# Tuning a minibinder against a methyltransferase domain protein

The starting design is a helical minibinder of 75 residues that rests its first two helices against its target, a methylated-DNA-[protein]-cysteine S-methyltransferase DNA binding domain-containing protein from Pseudomonadota.

Target sequence: MADDARERIWRTVGRIPAGQVATYGQVAREAGLGRRARMVGRALRSLPAGSGVPWHRVVNARGEISLPAGSDSAKEQRRRLETEGVIFREGRIDLAKCRWRPSLDELLWGPPVL

Starting design: SDEETVRRAQRRIAHIFRKLVEEGKGDALKATAKAIRRKVQKRLNLKPEQMEELLRFLDRVAREAEEEAERRARQ

Predicted structure:
């Protein structure tokens, strides 16, 4: 994975506000990577410890955590999202309520991501 | 610098239109181009030549996006 693509993904994820989520496909499109959703997953797994990038705000297209059920990482992701006010119903988030929708001003003038 | 400002705006504009086409929002392209034109003219303090360059770029990208959206709608 090219360093530029990884950095663009990290910056994009850093822009997701608390209490909102994005899908892997959405992050790929926002990062200028088209339909390369798998690159997003790989980039998030390569995050340095303590980076502050809110990887927990990225979920799959069904509004589910993609990490293995019961894993420490899946539990931590759910915990962080619940702390931010995101509600799970039978393991799913209501994307209509929680999906990140950057405005035109944010897309044009928004600050660089982390 | 003015040159860096133009390049950043160009990259952001290209991204916005690519996103709209990929999301199947071809019907929003004209309105979005109008909104971007107003916003860049209001906010960016560019020399006239550089503003003209940026607006020409916007028009080109918007037209290319319309053509691509039409191609996708026929498939």
């Amino acid at each position: 994975m090219a360093d530029d693509a990884r950095e663009r993904i990290w910056r994009t994820v850093g822009r997701i506000p608390a209490g909102q989520v994005a899908t892997y496909g959405q992050v790929a499109r926002e990062a200028g990577l088209g339909r390369r959703a798998r690159m997003v997953g790989r980039a998030l797994r390569s995050l340095p410890a303590g980076s502050g990038v809110p990887w927990h705000r990225v979920v799959n297209a069904r509004g589910e955590i993609s990490l293995p059920a019961g894993s420490d990482s899946a539990k931590e992701q759910r915990r962080r999202l619940e702390t931010e006010g995101v509600i799970f119903r039978e393991g799913r988030i209501d994307l209509a309520k929680c999906r990140w929708r950057p405005s035109l001003d944010e897309l044009l003038w928004g600050p660089p991501v982390l | 610098s003015d040159e860096e400002t133009v390049r950043r705006a160009q990259r952001r504009i290209a991204h916005i239109f690519r996103k709209l086409v990929e999301e199947g929002k071809g019907d929003a392209l004209k309105a979005t181009a109008k909104a971007i034109r107003r916003k860049v003219q209001k906010r960016l303090n560019l020399k006239p030549e550089q503003m003209e360059e940026l607006l020409r770029f916007l028009d080109r990208v918007a037209r290319e996006a319309e053509e691509e959206a039409e191609r996708r709608a026929r498939q």

The structures and binding effects described here, however plausible, are predictions and not measurements.

The target offers a hydrophobic patch, formed by L104, L107, L108 and W109 on one helix, and a charged edge, formed by R29 and E30 on another. From binder helix 1, R12 and I16 reach the patch, while H15, K19 and E23 face the edge. Binder residues I36 and K39 on helix 2 lie against the target's leucines, and R43 and the loop residue L44 meet its W109.

Each variant is built on the running best and compared with it. Mutated positions always belong to the binder.

## The hydrophobic patch and its rim

The first variant combines R to W at position 12 with R to D at position 72. R12 lies against target L108 and hydrogen-bonds to the backbone of L107, L108 and G110, whereas R72, on helix 3, has no lasting contact. The pair makes predicted binding far weaker. No reliable placement of the binder emerges, so there are no new contacts to read. Arginine suits the exposed carbonyls at the end of a helix, and tryptophan probably cannot replace it there, although position 72 may also contribute.

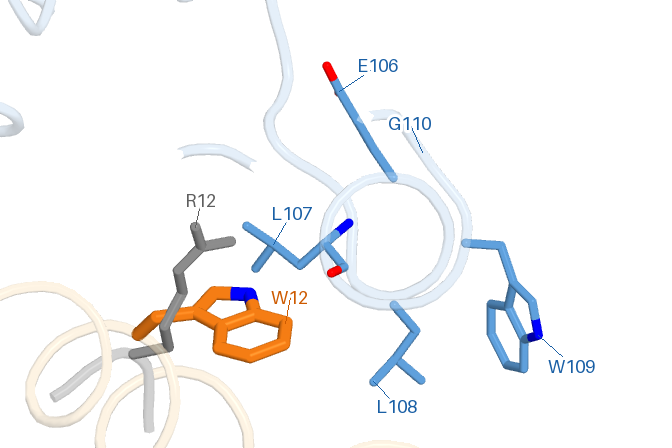
R to W at position 12 near target L107, L108 and G110, with the old side chain gray, the new one orange and target residues blue. Dashes in these pictures mark polar contacts in a single prediction; the discussion ignores those that don't recur across predictions.

Next come R to Y at position 12 and E to D at position 23, changing the same backbone-binding arginine and a glutamate close to the like charge of target E30. After these mutations, the binder is expected to show a large loss in affinity relative to the starting design. Its position on the target is uncertain. Plausibly, tyrosine gives up arginine's hydrogen bonds while aspartate keeps the unfavorable charge.

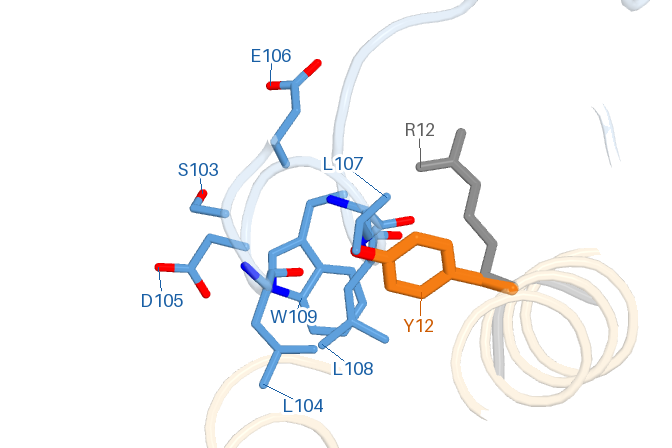
R to Y at position 12, overlaid on the earlier pose near target L104, L107 and L108.

A single mutation, R to F at position 43, replaces an arginine that rests against target W109. What it produces in the model is much weaker binding. The complex is too uncertain to show why. Arginine may offer the tryptophan ring a favorable positive charge, or a polar group may simply suit this spot better than a purely hydrophobic ring.

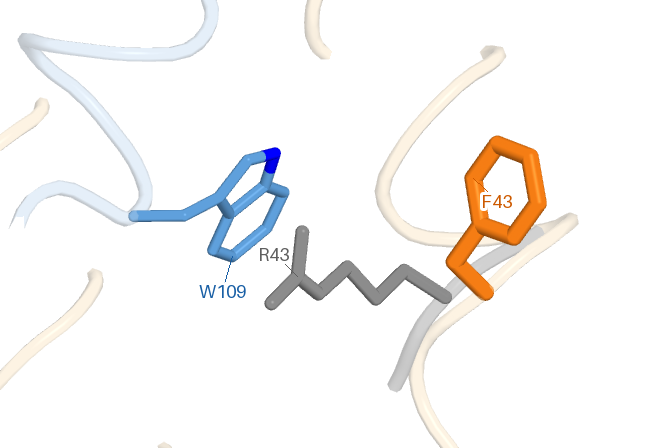
R to F at position 43, overlaid on the earlier pose beside target W109.

Another variant pairs K to N at position 39 with V to Y at position 40. K39 lies along target L104 and L108 and forms a salt bridge with D105, while V40 only grazes W109. This binder is predicted to bind far less avidly than the running best. It has no dependable pose. Asparagine lacks lysine's reach and charge, and tyrosine brings a hydroxyl toward a greasy surface, so either could be responsible.

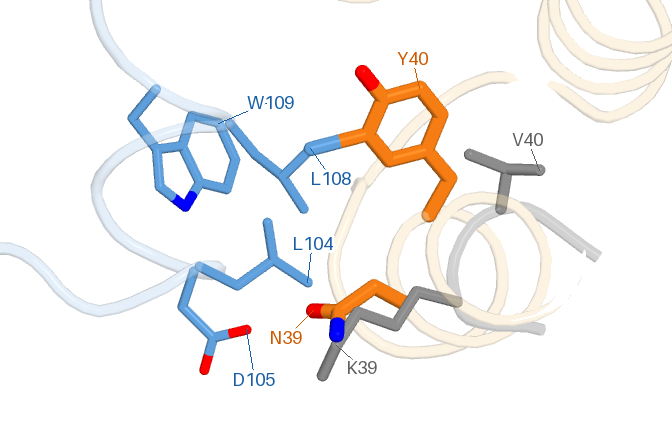
K to N at position 39 and V to Y at position 40, with target L104, D105, L108 and W109.

E to L at position 23 removes the negative charge near target E30, and the accompanying R to S at position 43 shortens a side chain touching W109. Together they make computed binding far weaker. The binder's placement is unresolved. Lost cover for W109 is a reasonable suspect, though the leucine's effect cannot be separated.

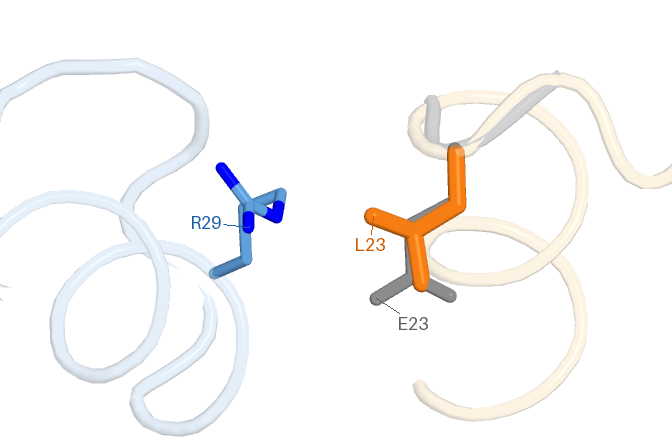
E to L at position 23, overlaid on the earlier pose near target R29.

R to K at position 12 comes with E to Y at position 22. The arginine holds the target backbone around L108, and the glutamate just brushes R29 and G34. With both mutations, the binder shows rough parity in predicted affinity with the running best, and neither is kept. K12 still touches target L108 but loses the hydrogen bonds, while Y22 settles against R29. A positive charge may partly suffice at position 12, or the tyrosine may offset a loss.

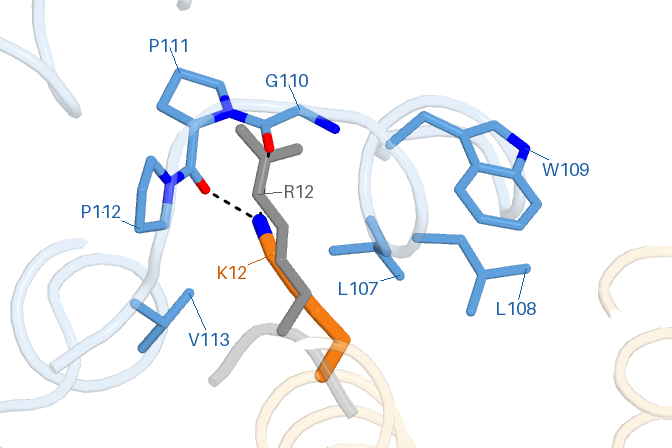
R to K at position 12, with the target stretch from L107 to V113.

The following variant carries E to R at position 22, which lightly touches target R29 and G34, and L to F at position 44, which contacts W109. What they produce is weaker modelled binding. No trustworthy contacts can be assigned. Arginine might repel target R29, and phenylalanine might fit poorly beside W109.

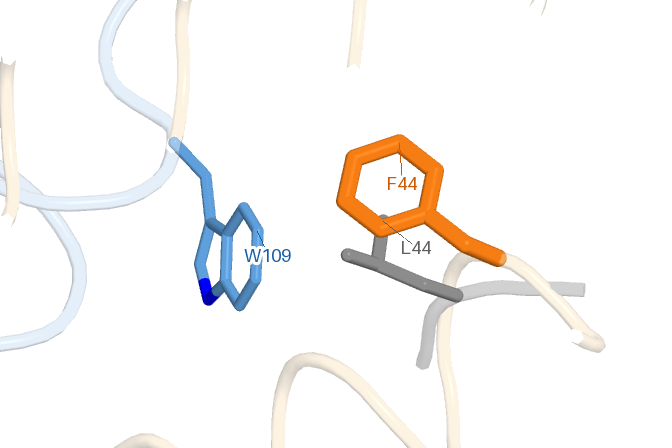
L to F at position 44, overlaid on the earlier pose beside target W109.

L to F at position 44, beside target W109, is then paired with R to I at position 72, which has no steady partner on the target. This binder is expected to bind less avidly than the running best. Again the pose is uncertain. The shared phenylalanine suggests that leucine fits position 44 better, although neither variant tests it alone.

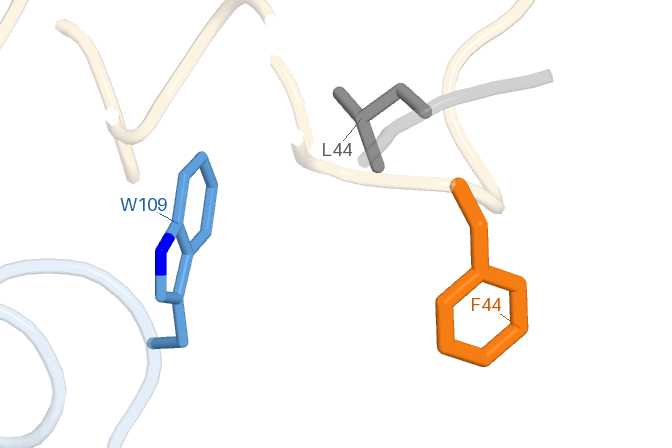
L to F at position 44, with target W109.

R to M at position 12, on its own, changes the residue that hydrogen-bonds to the backbone of target L107, L108 and G110. It makes predicted binding far weaker. No convincing pose remains. Methionine is long and flexible but has neither a charge nor a side-chain hydrogen-bond donor, so arginine's charged tip probably matters more than its length.

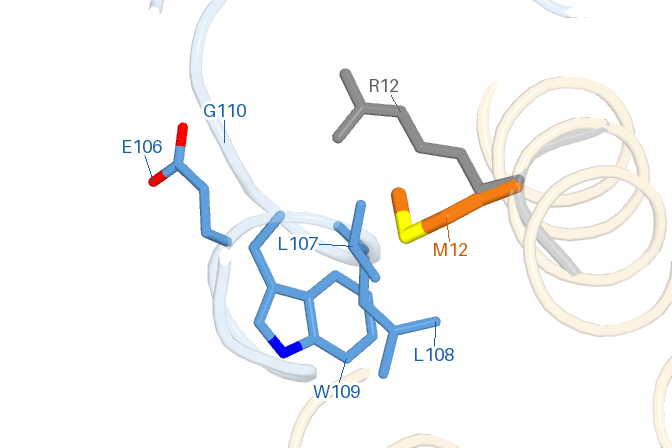
R to M at position 12, overlaid on the earlier pose near target L107, L108 and G110.

## The charged edge and the surface around L108

K to N at position 19 is combined with V to F at position 40. K19 lies against target E30 in a salt bridge, and V40 scarcely reaches W109. After these mutations, the binder shows a predicted gain in affinity, and this variant becomes the running best. N19 touches target R29 and hydrogen-bonds to E30, binder H15 gains a hydrogen bond to E30, and F40 presses against L108 and W109. The ring plausibly fills space that valine left open, but the rearranged edge may share the credit.

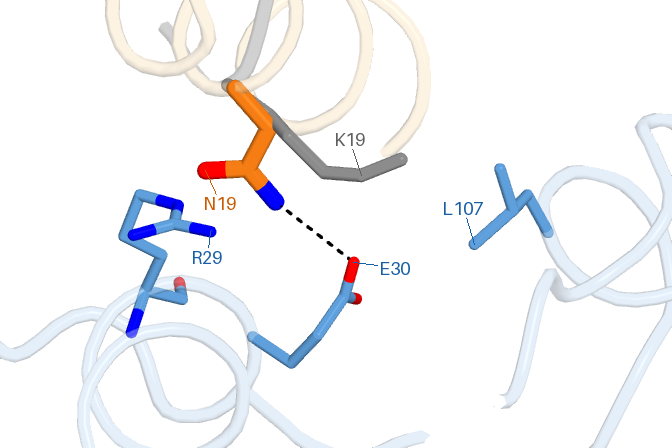
K to N at position 19, with target R29, E30 and L107.

On this new background come R to K at position 12 and R to Q at position 43, whose arginines engage the target backbone near L108 and the W109 ring, respectively. What the pair produces is much weaker computed binding. The binder cannot be placed with confidence. Lysine at position 12 was tolerated earlier, which casts suspicion on the glutamine, but that variant also had Y22 as possible compensation.

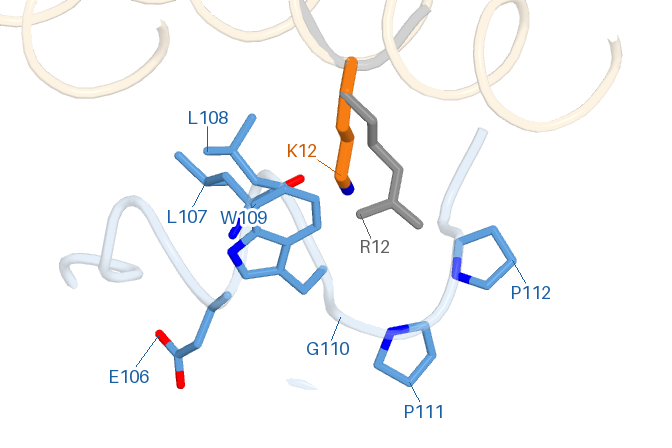
R to K at position 12, overlaid on the earlier pose along target E106 to P112.

R to E at position 8 and A to Q at position 9 change helix 1 residues that have no consistent target contact. The binder with both is predicted to bind about as avidly as the running best, which stays in place. E8 skims target P112, and Q9 hydrogen-bonds to the backbone of L108. A new hydrogen bond may bring little when it merely replaces one made to water.

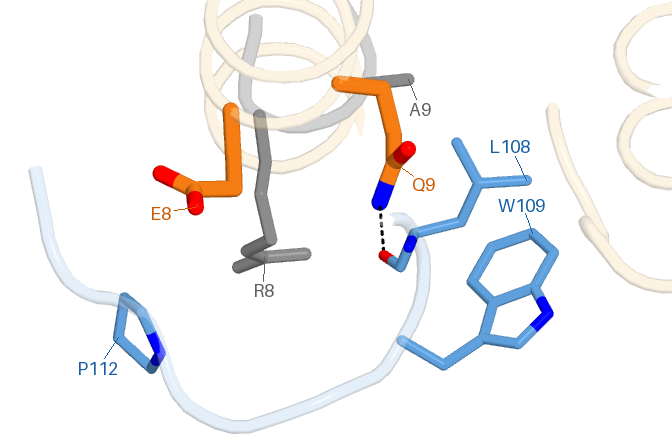
R to E at position 8 and A to Q at position 9, with target L108, W109 and P112.

The next pair is I to V at position 16, which now contacts target L107 and L108, and R to L at position 43, against W109. It makes modelled binding far weaker. The new contacts cannot be determined. Valine may leave a gap among the leucines, and L43 may share the apparent drawback of a purely hydrophobic residue seen with F43.

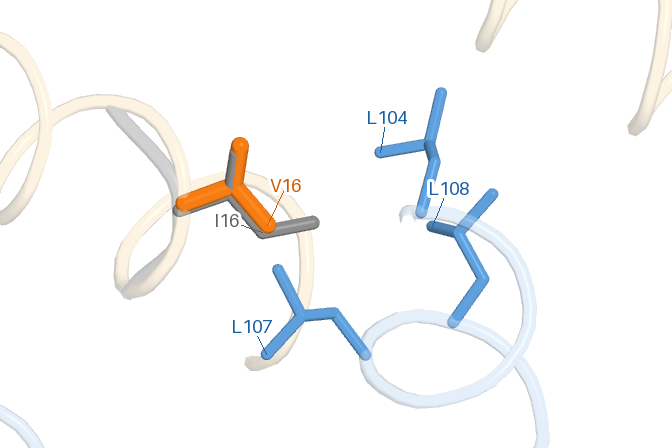
I to V at position 16, overlaid on the earlier pose near target L104, L107 and L108.

K to M at position 39 replaces the lysine that spans target L104 and L108 and pairs with D105. After this mutation, the binder is expected to lose affinity relative to the running best. M39 touches the same residues without the salt bridge, and binder R43 now pairs with D105. Lysine seems to do two jobs, packing with its stem and pairing with its tip, and the substitute bridge apparently does not make up the difference.

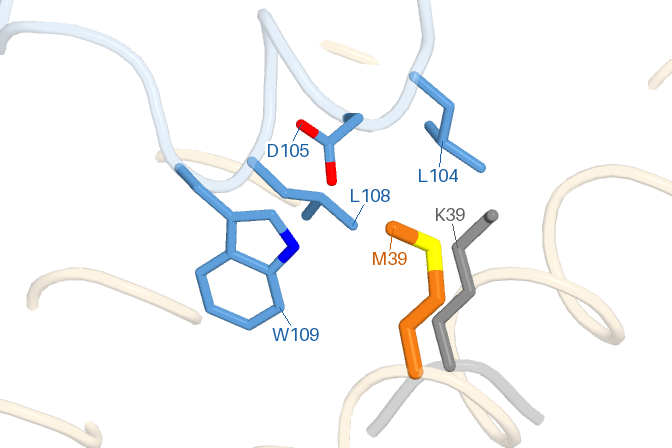
K to M at position 39, with target L104, D105, L108 and W109.

## Between R29 and the leucine-rich helix

N to L at position 19 changes a residue that touches target R29 and hydrogen-bonds to E30. What it produces is tighter predicted binding, and it is carried forward. L19 contacts R29, E30 and also L107, while the hydrogen bonds to E30 that arrived with N19 disappear. Leucine probably wins by linking the carbon stems of the charged residues to the hydrophobic patch. A charged target residue does not always need a polar partner.

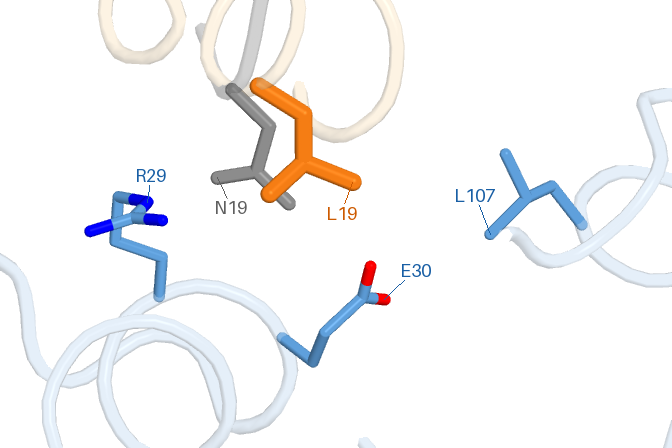
N to L at position 19, with target R29, E30 and L107.

R to E at position 8 returns, now with I to M at position 36. R8 has no stable contact, and I36 sits against target L104 and L108. This binder is expected to bind more avidly than the running best, and both mutations are kept. E8 makes glancing contact with target P112, and M36 meets the same leucines as before, so the contacts do not explain the gain. Flexible methionine may fit more snugly, but neither mutation is tested alone.

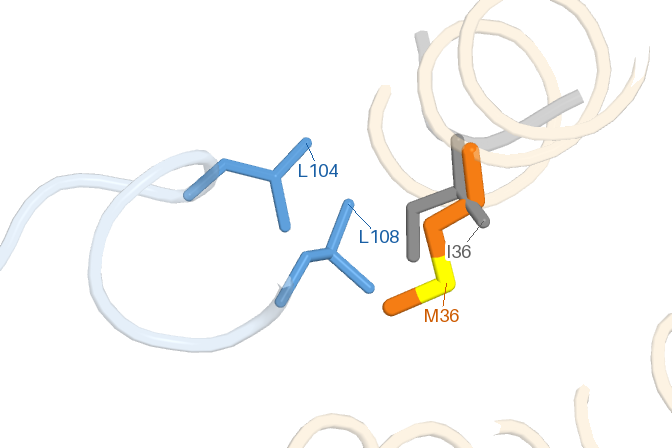
I to M at position 36, with target L104 and L108.

L to I at position 19 is joined by E to N at position 22. L19 contacts target R29, E30 and L107, and E22 by now rests on R29. The pair makes computed binding far weaker. I19 retains only E30, and N22 has no steady contact. Binder H15 also loses target L114, and binder K25 is no longer near the like charge of R99. Isoleucine's earlier branching and asparagine's shorter reach may together loosen the hold around R29.

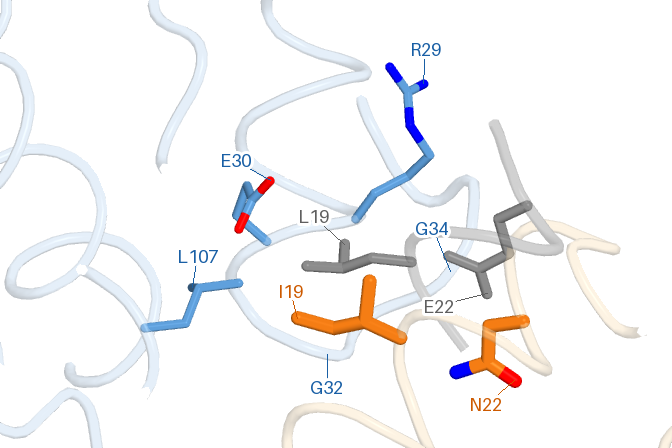
L to I at position 19 and E to N at position 22, with target R29, E30, G32, G34 and L107.

F to L at position 40 comes with R to H at position 43. Both original residues contact target W109, and F40 also meets L108. After these mutations, predicted affinity is about level with the running best, which is retained. L40 only brushes W109, H43 stays against it, and binder M36 loses target L104. The thinner contacts do not explain the parity, though histidine's polar ring may suit the tryptophan well enough to compensate.

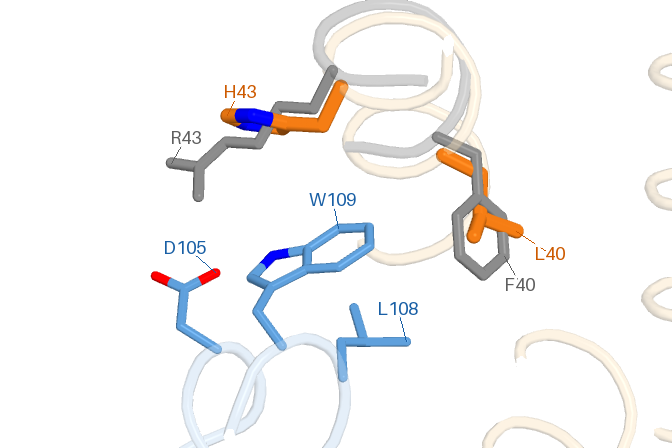
F to L at position 40 and R to H at position 43, with target D105, L108 and W109.

## The whole interface

The overall best design carries R to E at position 8, K to L at position 19 (by way of N), I to M at position 36 and V to F at position 40. It is predicted to bind far more strongly than the starting design, with a confidently modelled interface.

Final design: SDEETVREAQRRIAHIFRLLVEEGKGDALKATAKAMRRKFQKRLNLKPEQMEELLRFLDRVAREAEEEAERRARQ

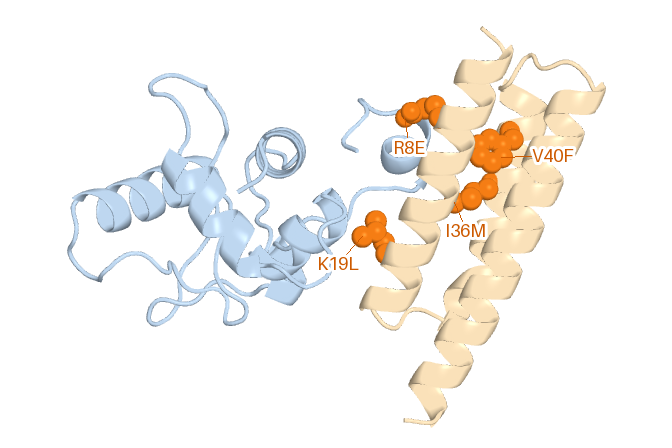
The final complex, with the target pale blue, the binder pale orange and side chains that differ from the start as orange spheres.

The predictions favor a binder that covers target L104, L107, L108 and W109 with well-fitted hydrophobic side chains, here I16, M36, F40 and L44. They also favor leucine over asparagine at position 19, where it joins that patch to target R29 and E30. Support for M36 and F40 comes only from paired mutations, and leucine can serve at position 40 alongside H43.

Around this center, they favor long, positively charged binder residues: arginine at position 12 for the backbone at the end of the target helix, lysine at 39 for D105, and arginine at 43 against W109, with histidine a possible alternative. At the edge, binder H15 holds the backbone of target E30, while E22 and E23 lie against R29, the latter in a salt bridge.

The clearest things to avoid are methionine at position 12 or 39 and phenylalanine at 43, each of which weakens predicted binding by itself. Paired mutations also argue, less firmly, against aromatics at 12, valine at 16, isoleucine at 19, serine, glutamine or leucine at 43, and phenylalanine at 44.